# Designing a minibinder for a Cupriavidus FtsK gamma domain-containing protein

The target is an FtsK gamma domain-containing protein from Cupriavidus.

Target sequence: MTGTVVLRDLHLTTPEAFDAAYAEAIRLVHTHRAASISLVQRYLRIGYEPARDLLARMVRETTFVRTMPGGLYMYAPEPLASELKALHGFVTDILLSCERGILDAQAVRQIGLKHALLDYVQRGREPRPTDE

Starting binder sequence: GEAEEDAADEREKRASNARYRRILEPFAGDPDSENGRAIKLVMGLVPRYLFYRMLYRQILRRRARRAARA

Predicted starting complex, target first:
């Protein structure tokens, strides 16, 4: 993959081109702290429908772009840093367990719980919301 | 330039992914075991972590560059 896609010549006719545009659209959203179809159209030089499709994919795949009433999108300001902090803590603790020679399913579950990543580890299991 | 930085970022991400997989692989054992499944899930999270880490560094680097020009 090249890191230098000429954005004004980007054509979204293949899955590879769409994936490259998606990575760049994610960068744009975080850089501008805004998620809008017109932002993506303007910076990637693409039509309305591909820009909408890139944002719809972000809604499905991330926590930092959400839909709004009326079919609009918004950038949620905390999710990248929050999500990165959780993942960083998780990976760090996993590596510490590896260093100690004690990584097993129980350790993975406990570390996942510690960093609020239990859904990722146990697929669909999450503690019930409480006021605790 | 920016193109060279992006290529270096991708190489570092790929190298980090390979390193983490090498560290984790000895603990996987039988892929059908409880431990094997757990390690497989960890290996699935590593690419997401590395992508977000790369993205965050790129954002910070661009912010620092703008601040230095001010």
């Amino acid at each position: 993959m090249t890191g230098t896609v000429v954005l004004r010549d980007l054509h979204l006719t293949t899955p590879e081109a769409f994936d490259a545009a998606y990575a760049e659209a994610i960068r744009l959203v975080h850089t501008h702290r805004a998620a809008s179809i017109s932002l993506v159209q303007r910076y990637l030089r693409i039509g309305y429908e591909p820009a909408r499709d890139l944002l719809a994919r972000m809604v499905r795949e991330t926590t930092f772009v959400r839909t709004m009433p009326g079919g609009l999108y918004m950038y949620a300001p905390e999710p990248l840093a929050s999500e990165l902090k959780a993942l960083h803590g998780f990976v760090t603790d996993i590596l510490l367990s590896c260093e100690r020679g004690i990584l097993d399913a129980q350790a993975v579950r406990q570390i996942g719980l510690k960093h609020a990543l239990l859904d990722y580890v146990q697929r669909g299991r999450e503690p019930r919301p409480t006021d605790e | 330039g920016e193109a060279e930085e992006d290529a270096a970022d991708e190489r570092e991400k790929r190298a980090s992914n390979a390193r983490y997989r090498r560290i984790l692989e000895p603990f996987a054992g039988d892929p059908d075991s409880e431990n094997g499944r757990a390690i497989k899930l960890v290996m699935g999270l590593v690419p997401r972590y590395l992508f977000y880490r790369m993205l965050y560094r790129q954002i910070l680097r661009r912010r620092a560059r703008r601040a230095a020009r001010a």

All structures and binding outcomes described here come from computation, and none has been measured.

## The first helix and its neighbors

How does Glu10Phe/Phe27Val/Glu34Ser compare with the starting design, the initial baseline?

Prediction: The design is computed to be neutral, so the baseline stays. In the binder's first helix, Phe27 lies against target Cys98, Gly101 and Leu103, while the smaller valine keeps only Leu103. Ser34, in the second helix, gives up a salt bridge to target Arg109, and position 10 only grazes the target with either side chain. The contacts do not explain why these losses are tolerated.

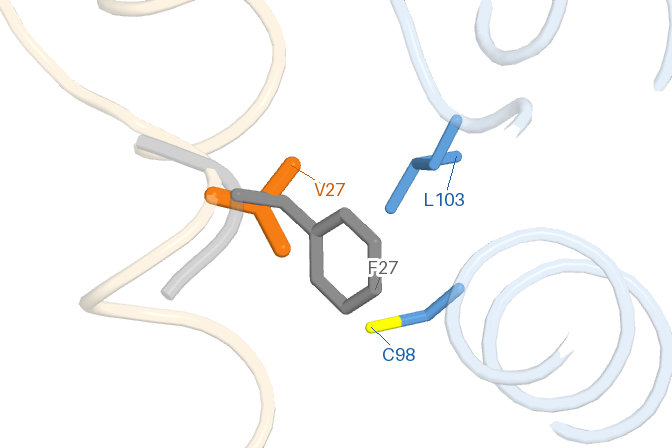
Phe27Val beside target Cys98 and Leu103, with the old binder laid onto the new pose, the old side chain gray, the new one orange and target residues blue. Throughout, dashed lines are the polar contacts of just the one model drawn; the text follows the consensus of the predictions, so the two can differ.

What does Leu24Trp do in the first helix?

Prediction: It is predicted to destabilize the complex severely and is dropped. The binder's leucine just brushes target Ile94, Cys98 and Leu103, and with tryptophan no reliable binding arrangement emerges. There is probably too little room for the bulky indole ring.

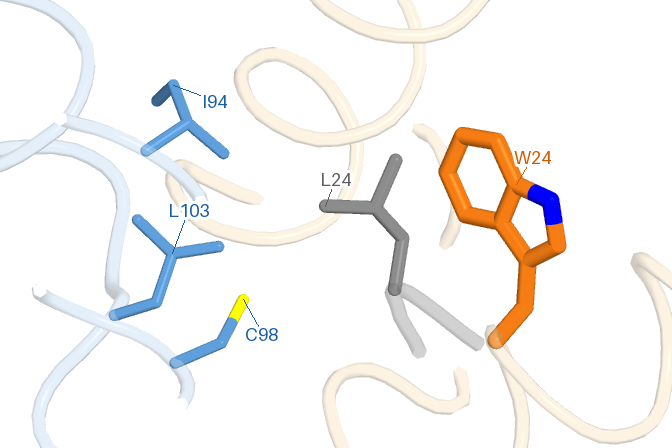
Leu24Trp laid onto the earlier design's pose, near target Ile94, Cys98 and Leu103.

What follows from Gly44Met in the second helix?

Prediction: Computed stability hardly changes, and glycine stays. Neither residue holds a steady contact with the target. Elsewhere, binder Arg62 gains a salt bridge to target Glu24 and binder Leu55 leaves target His30, with no net benefit.

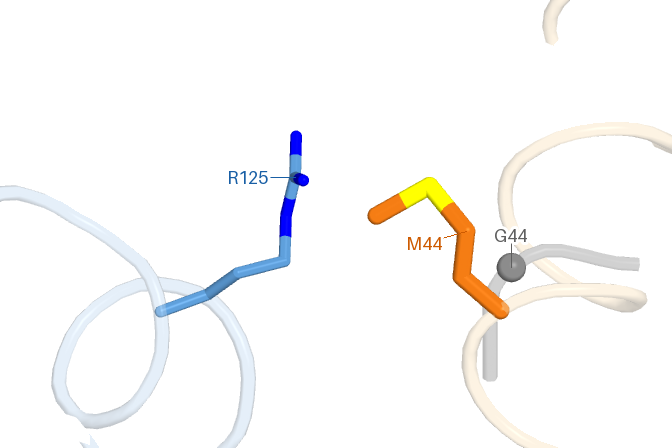
Gly44Met with target Arg125.

How does Tyr20Phe fare in the first helix?

Prediction: The replacement is computed to be neutral and is not kept. Either ring rests on target Val91 and Leu95, which suggests that this nonpolar patch has little use for the tyrosine hydroxyl.

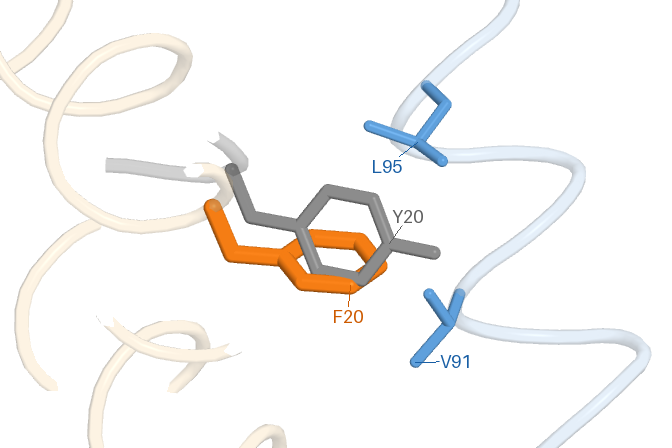
Tyr20Phe beside target Val91 and Leu95.

## Along the second helix

What is the effect of Glu34Leu/Tyr49Phe/Gln58Asp?

Prediction: This design is computed to be strongly unfavorable and is set aside. Binder Leu34 cannot form the salt bridge to target Arg109. Phe49 retains the tyrosine's contacts with target Leu84, Leu87, His88 and Val91 but loses its hydrogen bond to His88. The binder shifts, and position 58 trades a faint contact with target Arg27 for a salt bridge to target Arg66. No single replacement can be blamed.

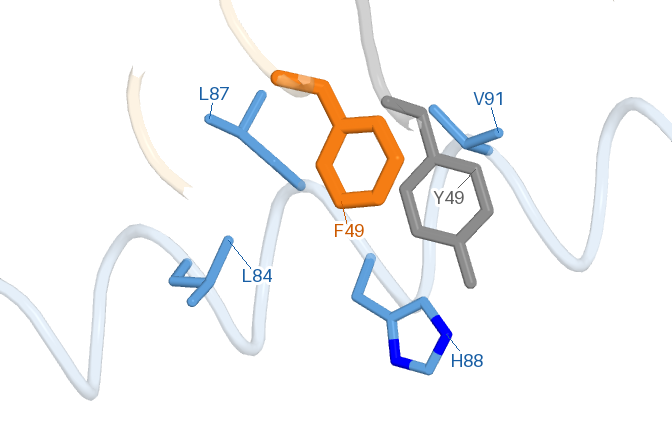
Tyr49Phe among target Leu84, Leu87, His88 and Val91.

What happens with Asn35Phe?

Prediction: A large destabilization of the complex is predicted, so asparagine stays. Binder Asn35 sits against Asp104 in a target loop and hydrogen-bonds to the backbone of target Ala105. With phenylalanine, the binder cannot be placed with confidence. A small polar side chain probably suits this spot because it can approach the backbone and bond to it.

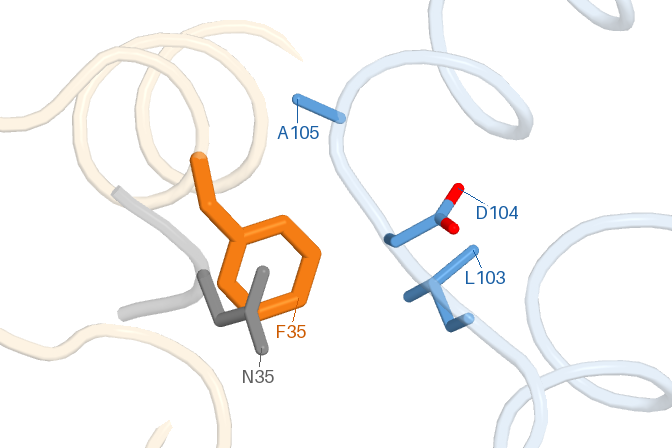
Asn35Phe near target Leu103, Asp104 and Ala105.

How does Gln58Asn compare with the baseline?

Prediction: The two are computed to be about equal, and the baseline stands. Binder Gln58 only skims target Arg27, and the shorter asparagine has no lasting partner. Although the binder shifts, this marginal contact seems dispensable.

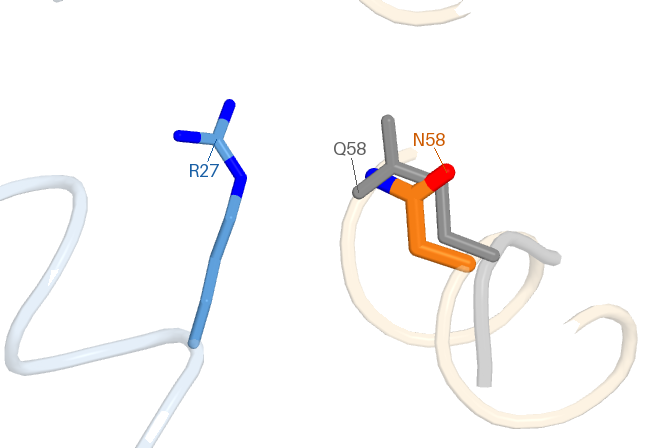
Gln58Asn with target Arg27.

What comes of Ala38Ser/Leu41Ala/Pro47Tyr?

Prediction: The design is predicted to stabilize the complex and becomes the baseline, with all three replacements carried forward. Binder Ser38 keeps alanine's contacts with target Ala105 and Val108. Ala41 meets target Gly124 as well as Val121, which leucine already touched. Tyr47 grazes target Asp19, where proline had no steady contact. Farther along, binder Arg62 forms a salt bridge with target Glu24, though close to the like charge of target Arg27, and binder Arg63 hydrogen-bonds to the backbone of target His30.

Removing proline may make the helix more regular, and a smaller residue at 41 may let it settle closer, but neither effect is isolated.

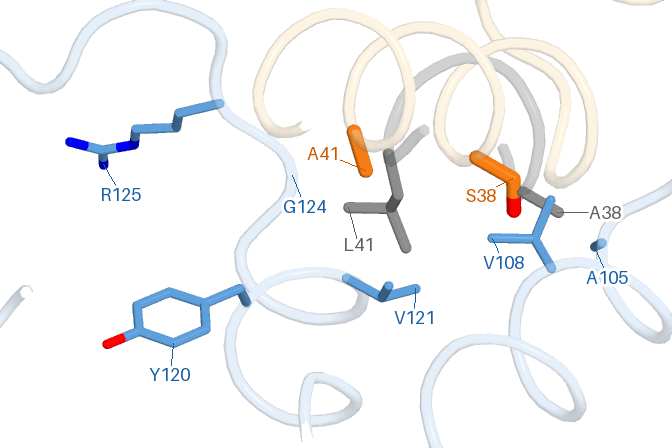
Leu41Ala and Ala38Ser with target Ala105, Val108, Tyr120, Val121, Gly124 and Arg125.

## The hydrophobic center and its rim

How does Val42Tyr/Leu45Asp/Arg48Gln fare against this new baseline?

Prediction: It is computed to be highly unfavorable and is discarded. In the baseline, binder Val42 nestles against target Phe90, Ile94 and Val108, Leu45 against target Phe90 and Tyr120, and Arg48 against target Glu61, Leu87 and Tyr120. The new design has no dependable placement. Crowding at 42 or a charge on the aromatic surface at 45 could be responsible, as could shortening residue 48.

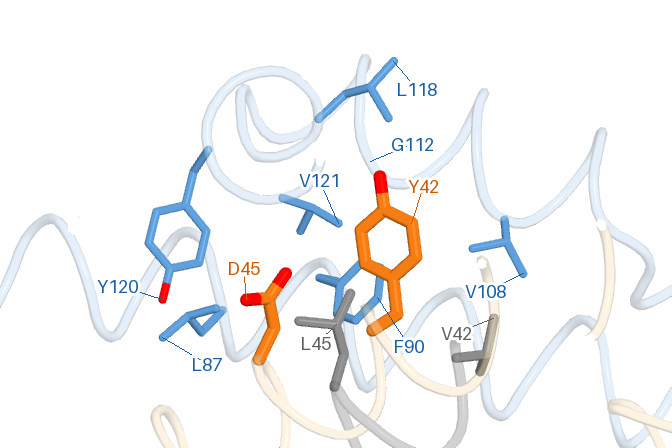
Val42Tyr and Leu45Asp among target residues including Leu87, Phe90, Val108 and Tyr120.

What does Gly44His/Val46Phe/Tyr49Ala do in the middle of the second helix?

Prediction: The net effect is computed to be neutral, leaving the baseline in place. Binder Ala49 keeps only target Leu87 from the tyrosine's broad footprint. Phe46, however, spreads over target Phe90, Val91, Ile94 and Leu95, where valine just reached Val91, and His44 picks up target Arg128. The added nonpolar packing at 46 may offset what is lost at 49.

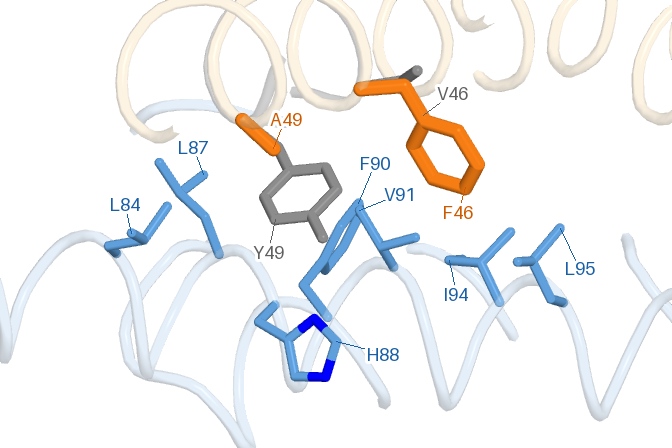
Tyr49Ala and Val46Phe along target Leu84, Leu87, His88, Phe90, Val91, Ile94 and Leu95.

What is the outcome of Leu24Glu/Lys40Arg/Arg62Lys, spread over both helices?

Prediction: These replacements are predicted to destabilize the complex and are not kept. Binder Glu24 loses leucine's light contacts with target Ile94, Cys98 and Leu103, and binder Phe27 leaves target Cys98 and Gly101 as the pose moves. Binder Lys62 lacks the salt bridge to target Glu24, while Arg40 gains a hydrogen bond to the backbone of target Arg125. A carboxylate beside a nonpolar patch is a plausible cause, though it is not tested alone.

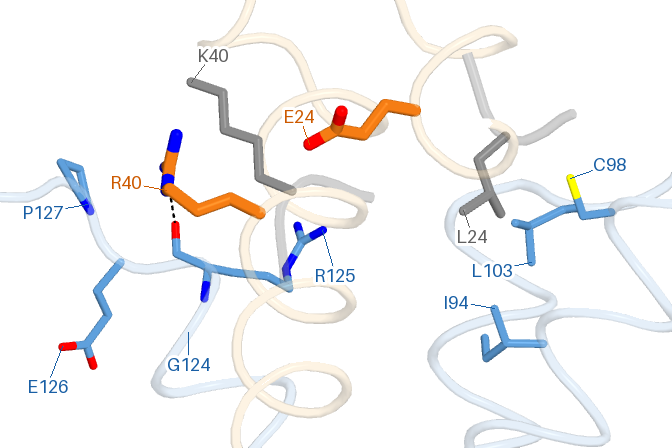
Lys40Arg and Leu24Glu with target residues including Ile94, Cys98, Leu103 and Arg125.

How does the complex respond to Val46Lys/Tyr49Phe/Phe51Tyr?

Prediction: Its computed stability is about the same, so the baseline holds. Binder Lys46 brushes target Val91 as valine did. The binder shifts, and position 51 moves from target Tyr22 and Ala23 to lie on Met68 and hydrogen-bond with Thr67. Binder Phe49 again keeps its packing without the bond to target His88, so that bond appears dispensable, at least in this combination.

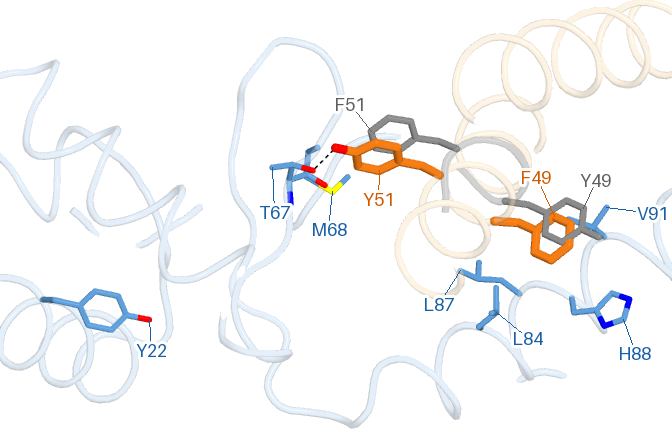
Tyr49Phe and Phe51Tyr with target residues including Tyr22, Thr67, Met68 and His88.

What does Ala41Asp change?

Prediction: It is computed to be neutral, and alanine is retained. Binder Asp41 still touches target Val121 but no longer Gly124, and the distant salt bridge from binder Arg62 to target Glu24 disappears. Position 41 may be exposed enough for a charge to stay hydrated.

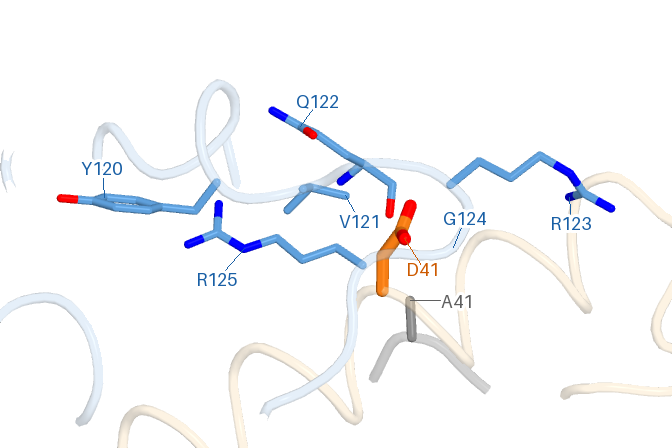
Ala41Asp beside the target stretch from Tyr120 to Arg125.

What about Val46Asp?

Prediction: This replacement is predicted to destabilize the complex greatly and is dropped. Binder Val46 makes only glancing contact with target Val91, yet aspartate leaves no trustworthy binding arrangement. Its short side chain probably holds a charge against the nonpolar surface that phenylalanine covered. Lysine, tolerated here in combination, may be long and flexible enough to carry its charge out to water.

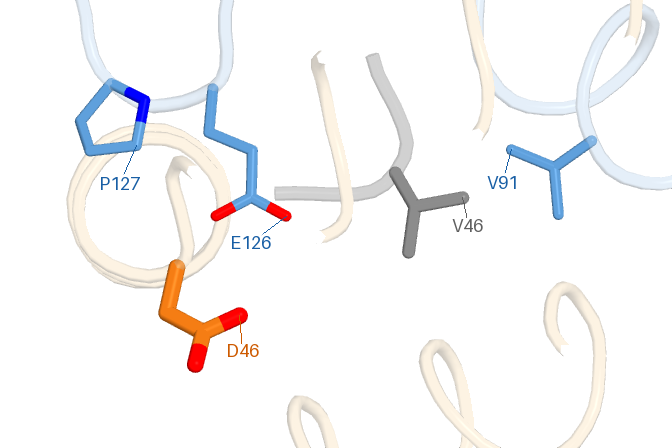
Val46Asp laid onto the earlier design's pose, with target Val91, Glu126 and Pro127.

## Across both binder helices

Where does Tyr20His/Asn35Tyr/Ala41Phe leave the design?

Prediction: It is computed to be very unfavorable, and the baseline remains. Binder His20 keeps target Leu95 but loses Val91. Tyr35 swaps the hydrogen bond to the target's Ala105 backbone for one to the Leu103 backbone, and Phe41 touches target Val121 and Pro127 but not Gly124. The result agrees with Asn35Phe in suggesting that rings fit poorly at 35, although the other replacements may contribute.

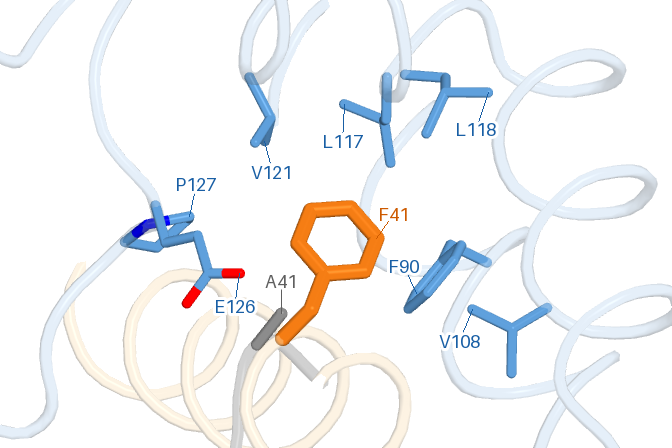
Ala41Phe among target residues including Phe90, Val108, Val121 and Pro127.

What results from Ile23Gln/Tyr49Val/Leu55Arg?

Prediction: The complex is predicted to be much less stable, so none is kept. Binder Gln23 only skims target Leu95 and Cys98, which isoleucine covered. Val49 retains target Leu87 and Val91 but loses Leu84 and His88, and Arg55 gives up leucine's contacts with target Ala23, Ile26 and Arg27. The binder also shifts. Thinning the packing at several sites probably adds up, and unlike the Tyr49Ala design, this one has no Phe46 to compensate.

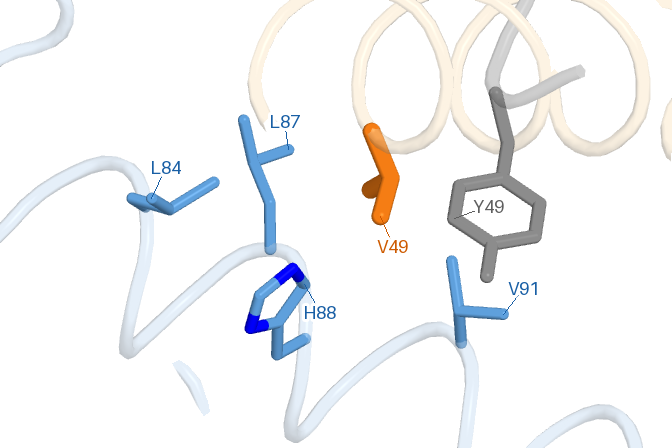
Tyr49Val beside target Leu84, Leu87, His88 and Val91.

How does Leu45Thr fare in the second helix?

Prediction: No appreciable change in stability is predicted, and leucine stays. Binder Thr45 loses target Tyr120 but still meets Phe90. Its methyl group may preserve enough nonpolar contact, something aspartate could not offer in the earlier combination.

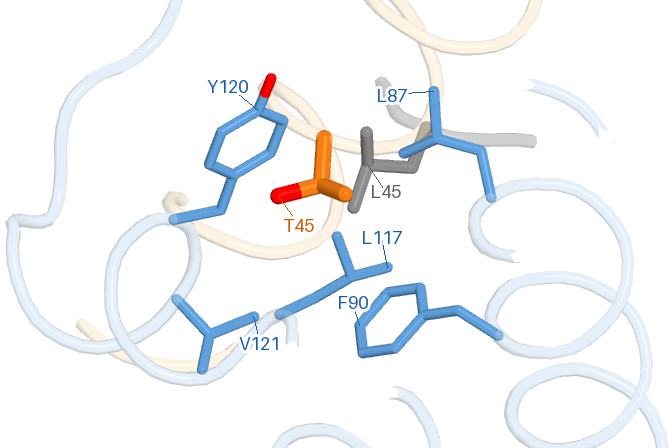
Leu45Thr with target Leu87, Phe90, Leu117, Tyr120 and Val121.

What is the effect of Lys13Phe in the first helix?

Prediction: The replacement is computed to be favorable, and this design becomes the baseline. Neither lysine nor phenylalanine has a steady target contact. The binder repositions, with its Arg48 leaving target Tyr120 and its Leu55 leaving target Ile26 and Arg27. These contacts do not explain the gain, which may arise indirectly through the binder's own structure.

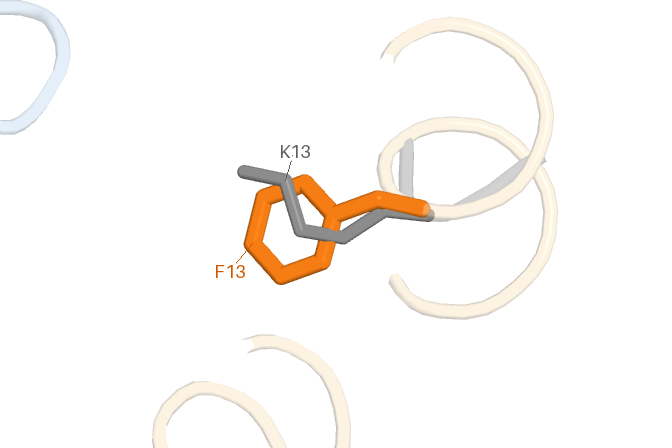
Lys13Phe with the old binder laid onto the new pose and no target residue near enough to be drawn.

What does Phe27Leu do to this baseline?

Prediction: It is computed to be neutral, and phenylalanine is retained. The binder's ring covers target Cys98, Gly101 and Leu103, whereas leucine only grazes Cys98 and Leu103. Binder Ile23 also loses target Leu95 and Cys98, while binder Arg48 regains target Tyr120. As with valine earlier, the ring at 27 seems unnecessary.

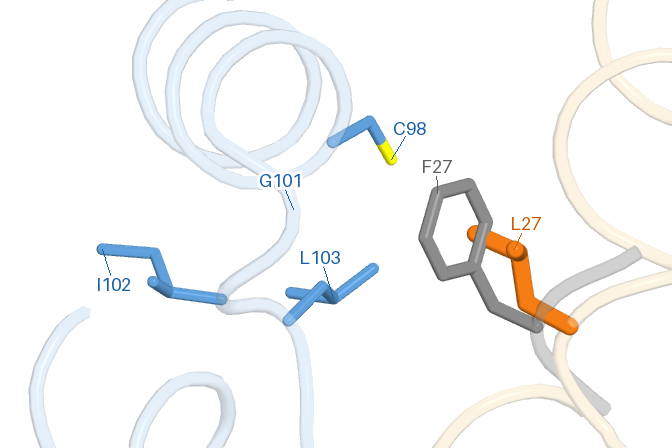
Phe27Leu near target Cys98, Gly101, Ile102 and Leu103.

## The whole interface

The best design carries Lys13Phe/Ala38Ser/Leu41Ala/Pro47Tyr. It is computed to be far more favorable than the start, and its interface is predicted with confidence.

Final binder sequence: GEAEEDAADEREFRASNARYRRILEPFAGDPDSENGRSIKAVMGLVYRYLFYRMLYRQILRRRARRAARA

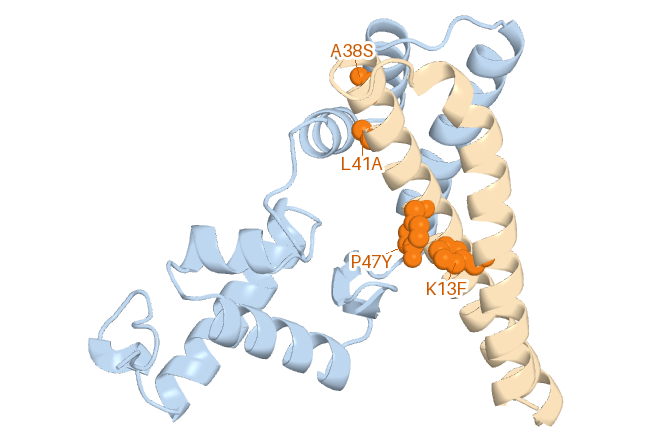
The final complex, with the target pale blue, the binder pale orange and the side chains of Lys13Phe/Ala38Ser/Leu41Ala/Pro47Tyr as orange spheres.

What does this target want from a binder?

The predictions favor broad nonpolar coverage of the target's helical surface from Leu80 to Cys98. The binder's second helix supplies Val42, Leu45, Tyr49, Tyr52 and Tyr56, and its first adds Tyr20, Ile23 and Phe27. Position 20 accepts phenylalanine, and 27 and 45 tolerate smaller side chains with some nonpolar character. Position 49 appears best left aromatic unless packing is added nearby, as with Phe46.

Around target Asp104 and Ala105, the predictions favor small side chains: binder Asn35 with its backbone hydrogen bond, and Ser38, which in the final model also bonds to target Arg125. Binder Ser38, Ala41 and Tyr47 are favored as a group, and Phe13 is favored without any steady target contact. Individual salt bridges at the rim appear dispensable.

The predictions argue against aromatic bulk at binder positions 24 and 35, and against aspartate at 46. With less certainty, since the evidence comes from combinations, they also disfavor acidic residues at 24 and 45, tyrosine at 42, and stripping nonpolar contact from several sites at once.